# Reading a nanobody interface on RelE/StbE, one swap at a time

The target is the bacterial mRNA interferase RelE/StbE.

Target sequence: MPFEILYHPDVKLYDLQNIDKKTREKIKNVIEKRLRVAPQHYGKPLRKTLKGYWKLRVGDYRVVFKISGDEIWILGIIHRKDVY

Starting nanobody: QVQLVESGGGLVQAGGSLRLSCAASGNIYGLNAVGWYRQTPGSQRELVATIFTFYRLIAGNTNYVDSVKGRFTISGDNAKNTVYLQMSSLKPEDTAVYYCNLTDDGADDDEEYEYWGQGTQVTVSS

Structure prediction before any mutation:
Amino acid sequence: MPFEILYHPDVKLYDLQNIDKKTREKIKNVIEKRLRVAPQHYGKPLRKTLKGYWKLRVGDYRVVFKISGDEIWILGIIHRKDVY
Amino acid sequence: QVQLVESGGGLVQAGGSLRLSCAASGNIYGLNAVGWYRQTPGSQRELVATIFTFYRLIAGNTNYVDSVKGRFTISGDNAKNTVYLQMSSLKPEDTAVYYCNLTDDGADDDEEYEYWGQGTQVTVSS
Repeated sequence: MPFEILYHPDVKLYDLQNIDKKTREKIKNVIEKRLRVAPQHYGKPLRKTLKGYWKLRVGDYRVVFKISGDEIWILGIIHRKDVY
Repeated sequence: QVQLVESGGGLVQAGGSLRLSCAASGNIYGLNAVGWYRQTPGSQRELVATIFTFYRLIAGNTNYVDSVKGRFTISGDNAKNTVYLQMSSLKPEDTAVYYCNLTDDGADDDEEYEYWGQGTQVTVSS
């Protein structure tokens, strides 16, 4: 069964504002294609206090999400390793 | 290096309130979560509450152990790099040393980094 992809409002308000339109579309396409059908295959589970959350690497970005029943909540799209 | 300093513990009567603070310093990479844990002598540390954070706070992404739901609230102040645990309706069984934990995924590395504070004692008298 495919999952429903939901984006936390802060992703649109903050994360996507710093990403050009072409790159945003690429990231969203990867999210929709991969996480709808196999989030546990493409995502990496986070551990320790981050347990319950997942990340997916898309180029220079990490996509942070959680799985809740039939829903996948996209919580963050983070660029680079550096401290912002 | 991230350093965590807890404060706000103390002695309080049952039914009372305390607010714990966890101030983080140092450079933080990528994505992280802050959790409050508690420990009584002879037991393992128990997770109490978590708030999922990274370069910004994410509203609505908090979790609580069942025994504190409705009584404890975890929150953050991004400007002060500080996470709070508001504890209300305290019970003697809440007596413990409370520890702040920050777990960072190390940016693009596959290793999570953990940081712990030294703990703050909360004692709830009947």

Residues are numbered sequentially along each chain. Every structure and every binding outcome here comes from a computer model, and none has been tested in a laboratory.

## 1. F52L

In the nanobody's CDR2 loop, F52 packs against L50 and Y53, two residues in a loop of the target. What happens if this broad aromatic ring becomes a smaller, branched leucine?

The design is predicted to bind better, so L52 enters the template, the best design so far, from which each later swap is made. L52 keeps Y53 and trades L50 for L75, on a target strand. In CDR3, the backbone of D109 also gains a hydrogen bond to target K44. Leucine is still greasy, and its smaller shape probably suits this spot.

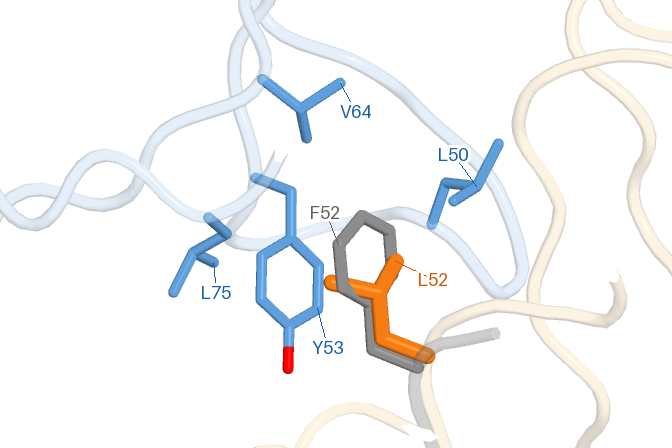
Close-up of F52L with target residues L50, Y53, V64 and L75; the old side chain is gray, the new one orange and the target's residues blue. In every panel, a dashed line is a polar contact in that particular model; the text goes by what most predictions agree on, which may be fewer bonds.

## 2. L52D

L52 now rests on target residues Y53 and L75. Could an aspartate, similar in size but negatively charged, do the same work?

This design is predicted to bind far more weakly, and L52 stays. D52 does form a hydrogen bond with Y53 and still packs on it, but contact with L75 is gone. Nearby, binder N61 also leaves L75, and R56 loses its salt bridge with target D10. A charged group is probably a poor partner for greasy L75, and one new hydrogen bond doesn't make up for it.

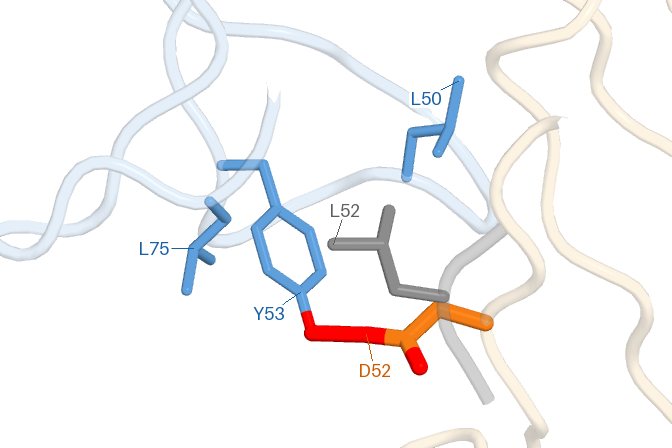
Close-up of L52D with target residues L50, Y53 and L75.

## 3. A33P

A33 sits in CDR1, where its small side chain packs on T49 and L50 of the target. Does proline, another modest nonpolar residue, fit in its place?

The prediction is far worse binding, and the template keeps A33. The model doesn't settle on a reliable placement for P33, so there are no new contacts to interpret. Proline is larger than alanine and stiffens the backbone, which may be enough to disturb a close fit.

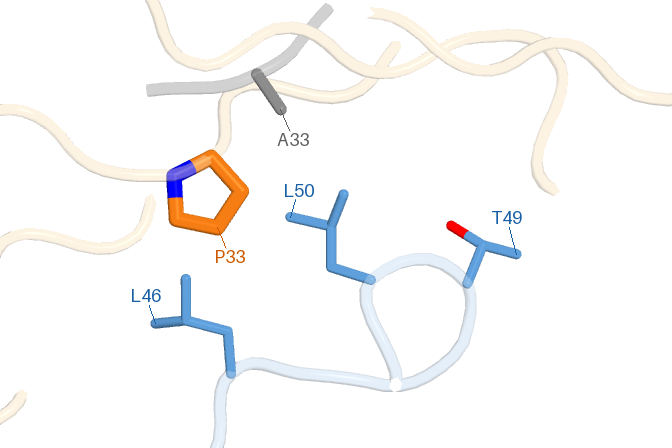
Close-up of A33P with target residues L46, T49 and L50.

## 4. R56Y

R56, in CDR2, reaches a target helix. It packs on D10, Y14 and D15, forms salt bridges with both aspartates, and its side chain hydrogen-bonds to the backbone of L75. Can a tyrosine replace all that with an aromatic ring?

Not fully: the design is predicted to bind worse, and R56 remains. Y56 packs on Y14 and hydrogen-bonds to N18, while binder L31 gains contacts with R62 and I78. What tyrosine can't supply is a positive charge for the two aspartates, which is the likely cost.

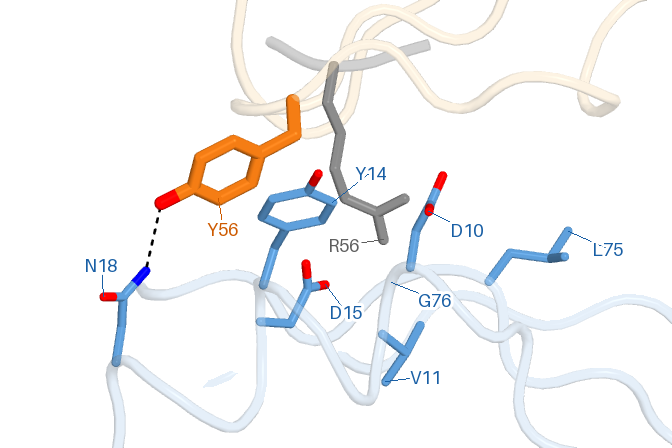
Close-up of R56Y with target residues D10, V11, Y14, D15, N18, L75 and G76.

## 5. E114K

Near the end of CDR3, E114 packs along K48 of the target. What does reversing its charge do?

The swapped design is predicted to bind far worse, so E114 is kept. K114 has no lasting contact with the target, and the effect spreads: binder T103 loses its packing on K48 and its hydrogen bonds to T49. Two positive lysines would be expected to repel each other, which fits the loss of contact here.

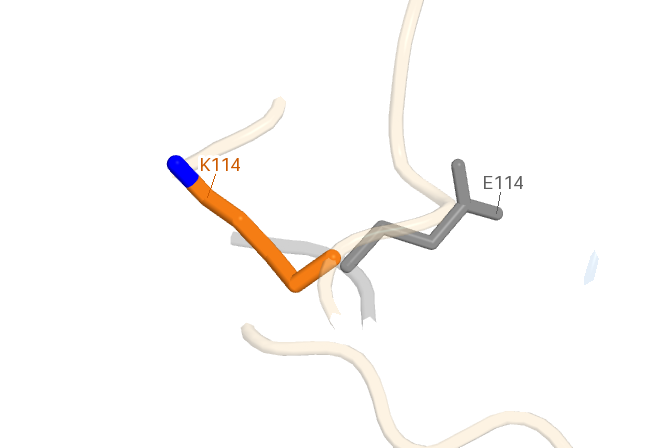
Close-up of E114K, with the old binder laid onto the new pose; no target residue is near enough to be drawn.

## 6. A33D

Back in CDR1, A33 still packs on target residues T49 and L50. How does the position respond to aspartate, which is both larger and charged?

Binding is predicted to be far weaker, and alanine stays. Again the model gives no dependable pose, so the contacts can't explain the result. Aspartate adds both bulk and a charge next to L50, and either could be at fault.

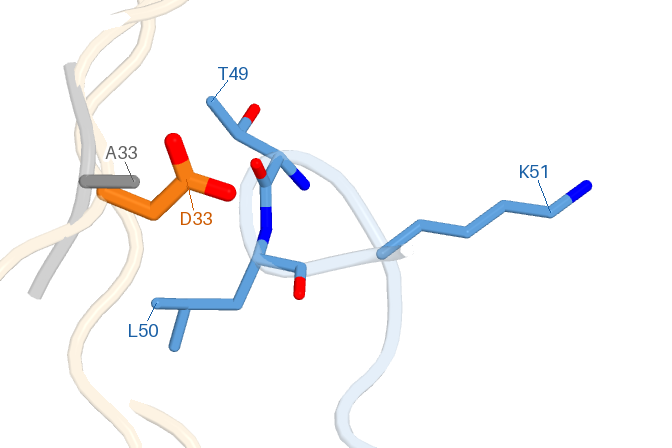
Close-up of A33D, laid onto the earlier design's pose, with target residues T49, L50 and K51.

## 7. N101R

N101, in CDR3, makes a single hydrogen bond to T49 of the target. Would a longer, positively charged arginine hold on as well?

It is predicted to bind far more weakly, and the template keeps N101. R101 only grazes T49. Binder D105 shifts to contact T49 and K48, while Y37 loses its hydrogen bond to T49, T50 loses its packing there, and R56 loses its salt bridge with D10. Arginine is much bulkier than asparagine, so it probably can't use the same space without disturbing its neighbors.

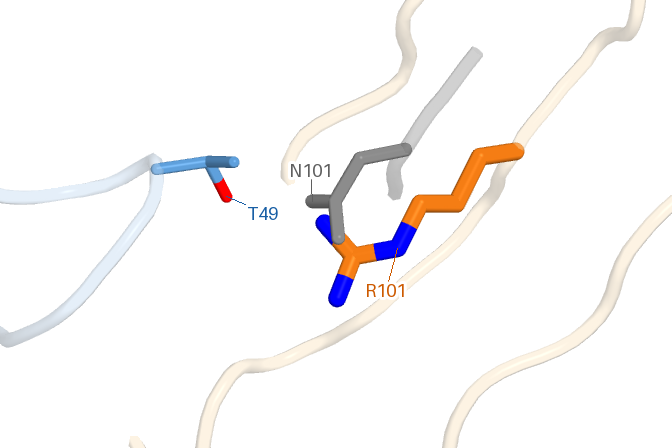
Close-up of N101R with target residue T49.

## 8. L52K

Leucine 52 packs on Y53 and L75 of the target. Lysine has a long, partly greasy chain, but ends in a positive charge. Is the greasy part enough?

The design is predicted to bind far worse, so L52 is retained. K52 still packs on Y53 but not on L75. Binder residues N27, I28 and F54 pick up contacts, yet R56 loses its hold on D10 and N61 leaves L75. As with aspartate, the likely problem is a charge where a greasy side chain is wanted.

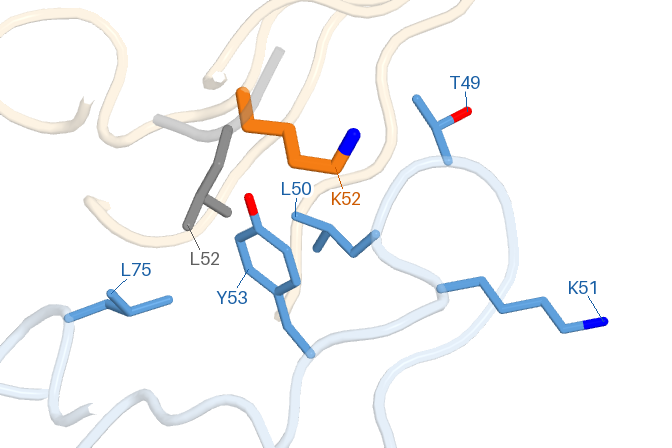
Close-up of L52K with target residues T49, L50, K51, Y53 and L75.

## 9. A59Y

At A59, in CDR2, it is the backbone rather than the side chain that touches the target, through a hydrogen bond to H8. Does a large tyrosine side chain matter here?

Overall, hardly: the design is predicted to bind about as well as the template, which stays as it is. The bond to H8 disappears and Y59 makes no lasting contact. R56 loses D10, but N27 packs on V83 and I28 gains a contact with Y84. These gains and losses may roughly cancel.

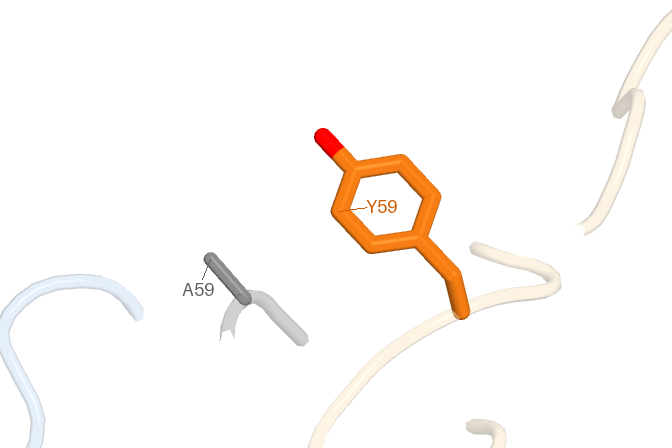
Close-up of A59Y, with the old binder laid onto the new pose; no target residue is near enough to be drawn.

## 10. F54I

F54 lies in CDR2 and, in the current template, has no lasting contact with the target. What if its flat ring is exchanged for a compact, branched isoleucine?

Predicted binding improves, and I54 joins L52 in the template. I54 packs on I78, a strand residue of the target, and binder L31 now reaches I78 too, giving up L50. N27 and I28 gain contacts with V83 and Y84. A compact greasy side chain probably matches greasy I78 better than the ring did.

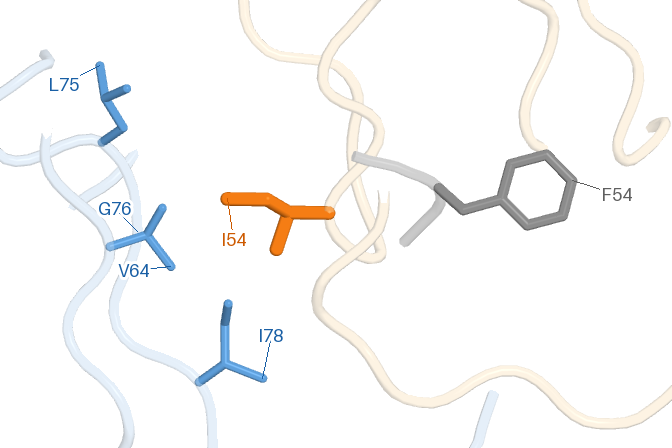
Close-up of F54I, with the old binder laid onto the new pose, and target residues V64, L75, G76 and I78.

## 11. E112R

E112, in CDR3, forms a salt bridge with target R47, packs on it, and hydrogen-bonds to its backbone. What follows when the glutamate becomes an arginine?

The result is far weaker predicted binding, and E112 stays. R112 places a positive charge close to R47, where repulsion is the natural inference. Binder D109 gains salt bridges with K44 and K55, but T103 loses contacts with K48 and T49.

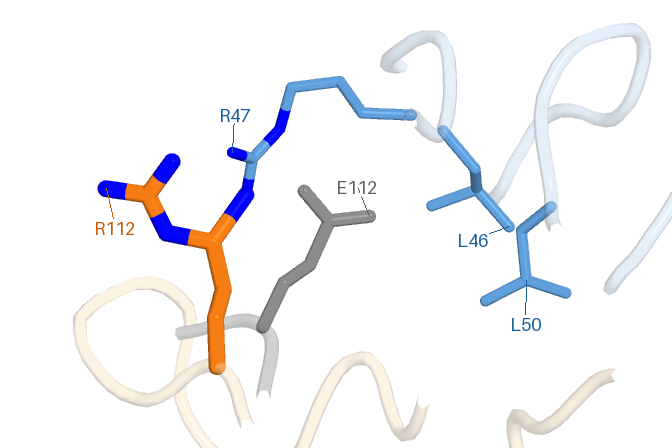
Close-up of E112R with target residues L46, R47 and L50.

## 12. R56T

R56 still bridges D10 and D15, packs on D10 and Y14, and bonds to the backbone of L75. Threonine is short and uncharged. How much does the design depend on arginine's reach and charge?

Enough that the swap is predicted to bind worse, though not drastically so; R56 is kept. T56 barely reaches D10. I54 and Y55 gain contacts with the strand at L75 and I77, while I58 leaves L75 and the backbone of A59 loses H8. The missing positive charge is again the likely cost.

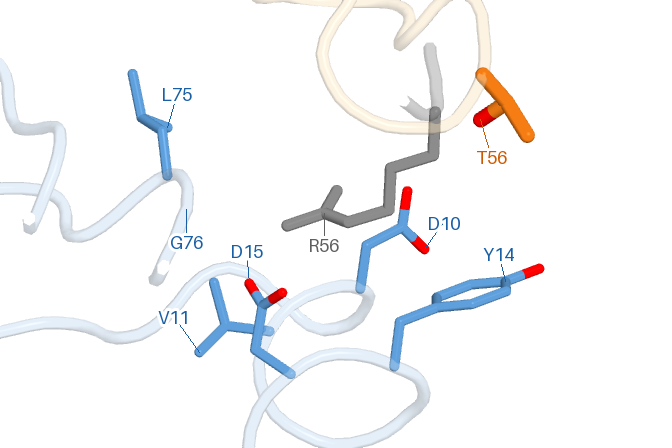
Close-up of R56T with target residues D10, V11, Y14, D15, L75 and G76.

## 13. Y55G

Y55, in CDR2, hydrogen-bonds to target D15 and packs on D15 and Y84. Glycine has no side chain at all. Can the neighboring residues cover for it?

They apparently can't: this design is predicted to bind far more weakly, and Y55 remains. G55 makes no lasting contact, I28 loses its bond with Y84, and L31 slips from I78 to L50. Losing both the ring and its hydroxyl group is a plausible cause.

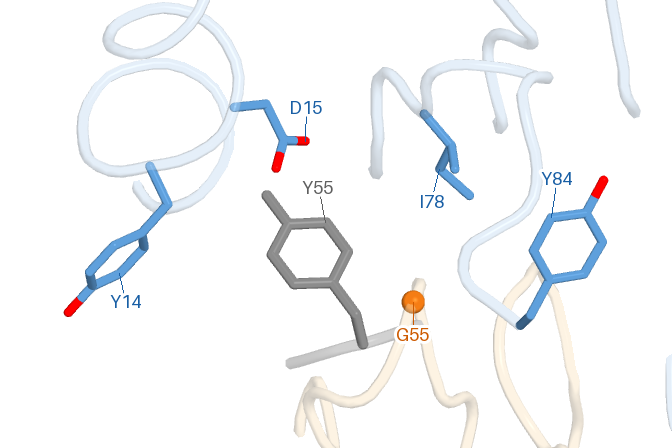
Close-up of Y55G with target residues Y14, D15, I78 and Y84.

## 14. D109R

In CDR3, the side chain of D109 forms a salt bridge with target R57, and its backbone bonds to K44 and K55. With so many positive residues nearby, what does an arginine do?

Predicted binding is essentially unchanged, and the template keeps D109. R109 has no lasting contact, and D110 loses its salt bridge with K44. New hydrogen bonds from G30 to D82 and from N32 to Y84 may compensate, but the contacts don't fully explain the result.

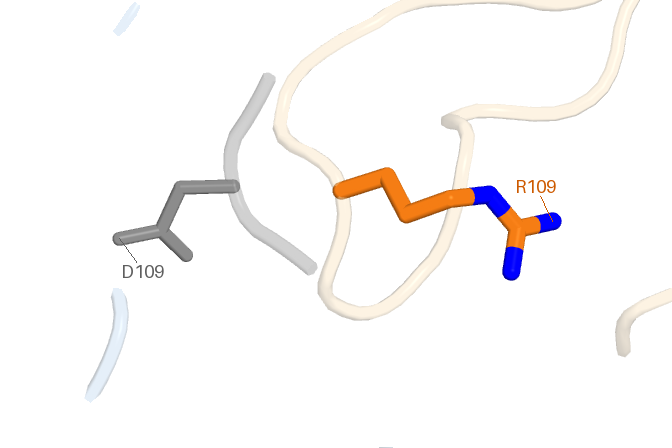
Close-up of D109R, with the old binder laid onto the new pose; no target residue is near enough to be drawn.

## 15. A107Q

The backbone of A107, in CDR3, hydrogen-bonds to target R80. Does giving this position a polar side chain add anything?

The outcome is level: predicted binding is about the same, and A107 stays. The Q107 side chain bonds to the backbone of R80, and its own backbone bonds to K55. Elsewhere, L52 leaves L75 and T103 loses contacts with K48 and T49, which may offset the gain.

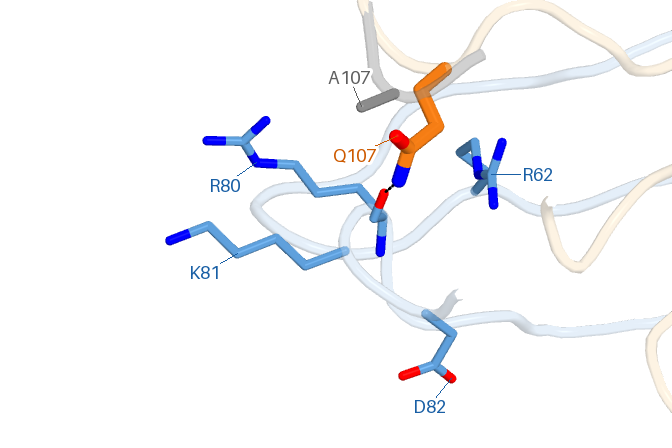
Close-up of A107Q with target residues R62, R80, K81 and D82.

## 16. A33F

A33 packs on T49 and L50 of the target. Phenylalanine is greasy, like L50, but far larger. Which property counts for more?

The design is predicted to bind far worse, so A33 stays. No trustworthy pose emerges, and contacts can't supply the reason. Since F33 brings no charge, its size is the simplest suspect.

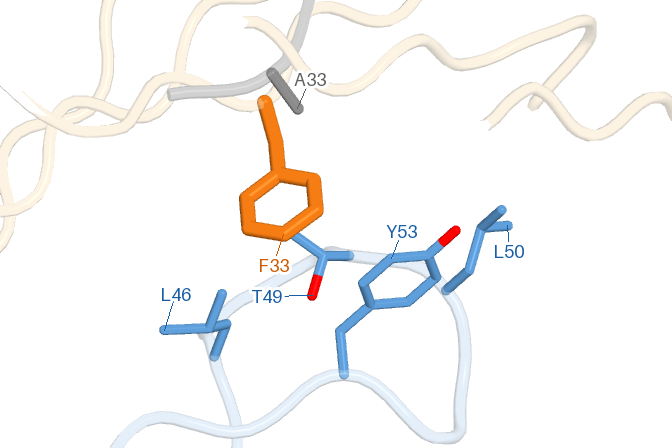
Close-up of A33F with target residues L46, T49, L50 and Y53.

## 17. G35Y

G35, at the end of CDR1, only brushes T49 of the target. Is there room for a tyrosine?

Predicted binding falls sharply, and the template keeps G35. The model again finds no reliable pose. Replacing the smallest residue with one of the largest probably crowds this spot, though the contacts can't confirm it.

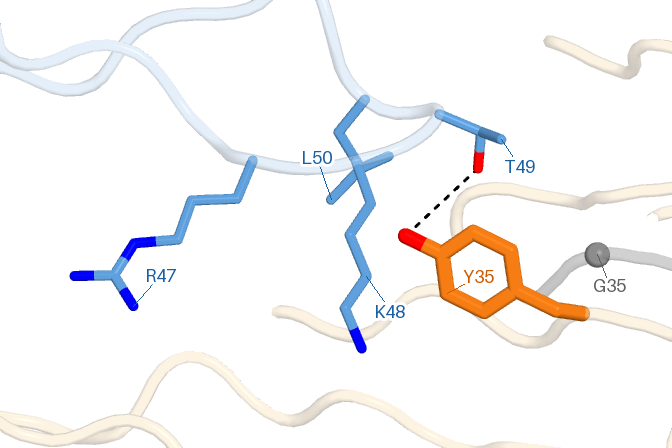
Close-up of G35Y with target residues R47, K48, T49 and L50.

## 18. D105E

D105, in CDR3, forms salt bridges with K55 and R62 of the target, packs on K55, and bonds to R62 through its backbone. Glutamate has the same charge on a slightly longer side chain. Is it an even exchange?

No: the design is predicted to bind worse, and D105 remains. E105 keeps both salt bridges and adds packing on R62, but the backbone bond to R62 is gone. The extra length may disturb a close fit.

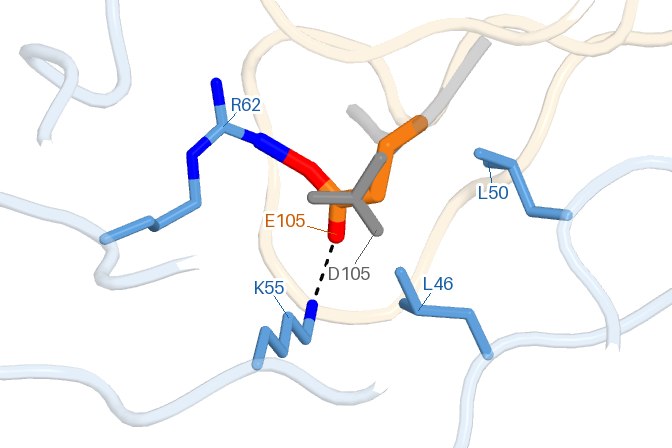
Close-up of D105E with target residues L46, L50, K55 and R62.

## The final design

The best design carries two swaps, F52L and F54I, and is predicted to bind far better than the starting nanobody.

Final nanobody: QVQLVESGGGLVQAGGSLRLSCAASGNIYGLNAVGWYRQTPGSQRELVATILTIYRLIAGNTNYVDSVKGRFTISGDNAKNTVYLQMSSLKPEDTAVYYCNLTDDGADDDEEYEYWGQGTQVTVSS

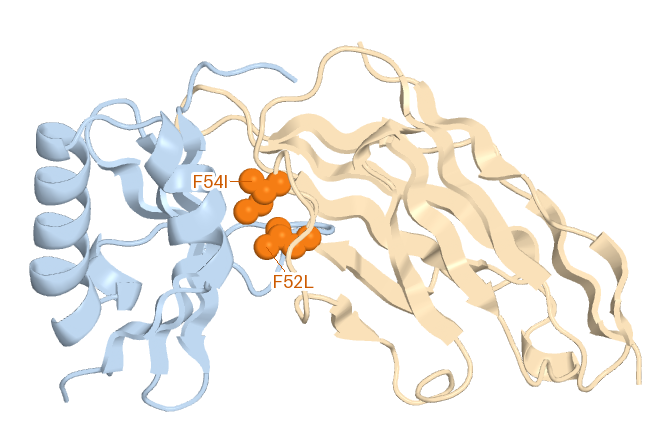
The whole final complex, with the target pale blue, the binder pale orange, and the side chains that differ from the start as orange spheres.

## What this target wants from a binder

The predictions favor compact, greasy side chains in CDR2 facing the target's L75 and I78. Leucine at 52 does better than phenylalanine, and far better than aspartate or lysine. Isoleucine at 54 improves on phenylalanine, the only comparison made there.

Beside them, position 56 favors a positive charge for D10 and D15, since tyrosine and threonine both do worse. Position 55 favors tyrosine over glycine, though no other side chain was tried.

Around T49 and L50, small residues are favored: proline, aspartate and phenylalanine all fail at 33, as does tyrosine at 35. Asparagine at 101 is far better than arginine.

The target's K48, R47, K55 and R62 favor negative partners in CDR3. Avoid positive charges at 112 and 114, and keep aspartate at 105, where even glutamate costs something. That rule has limits, because arginine at 109 changes little. Positions 59 and 107 also tolerate the one swap tried at each, so they look like freer places to vary.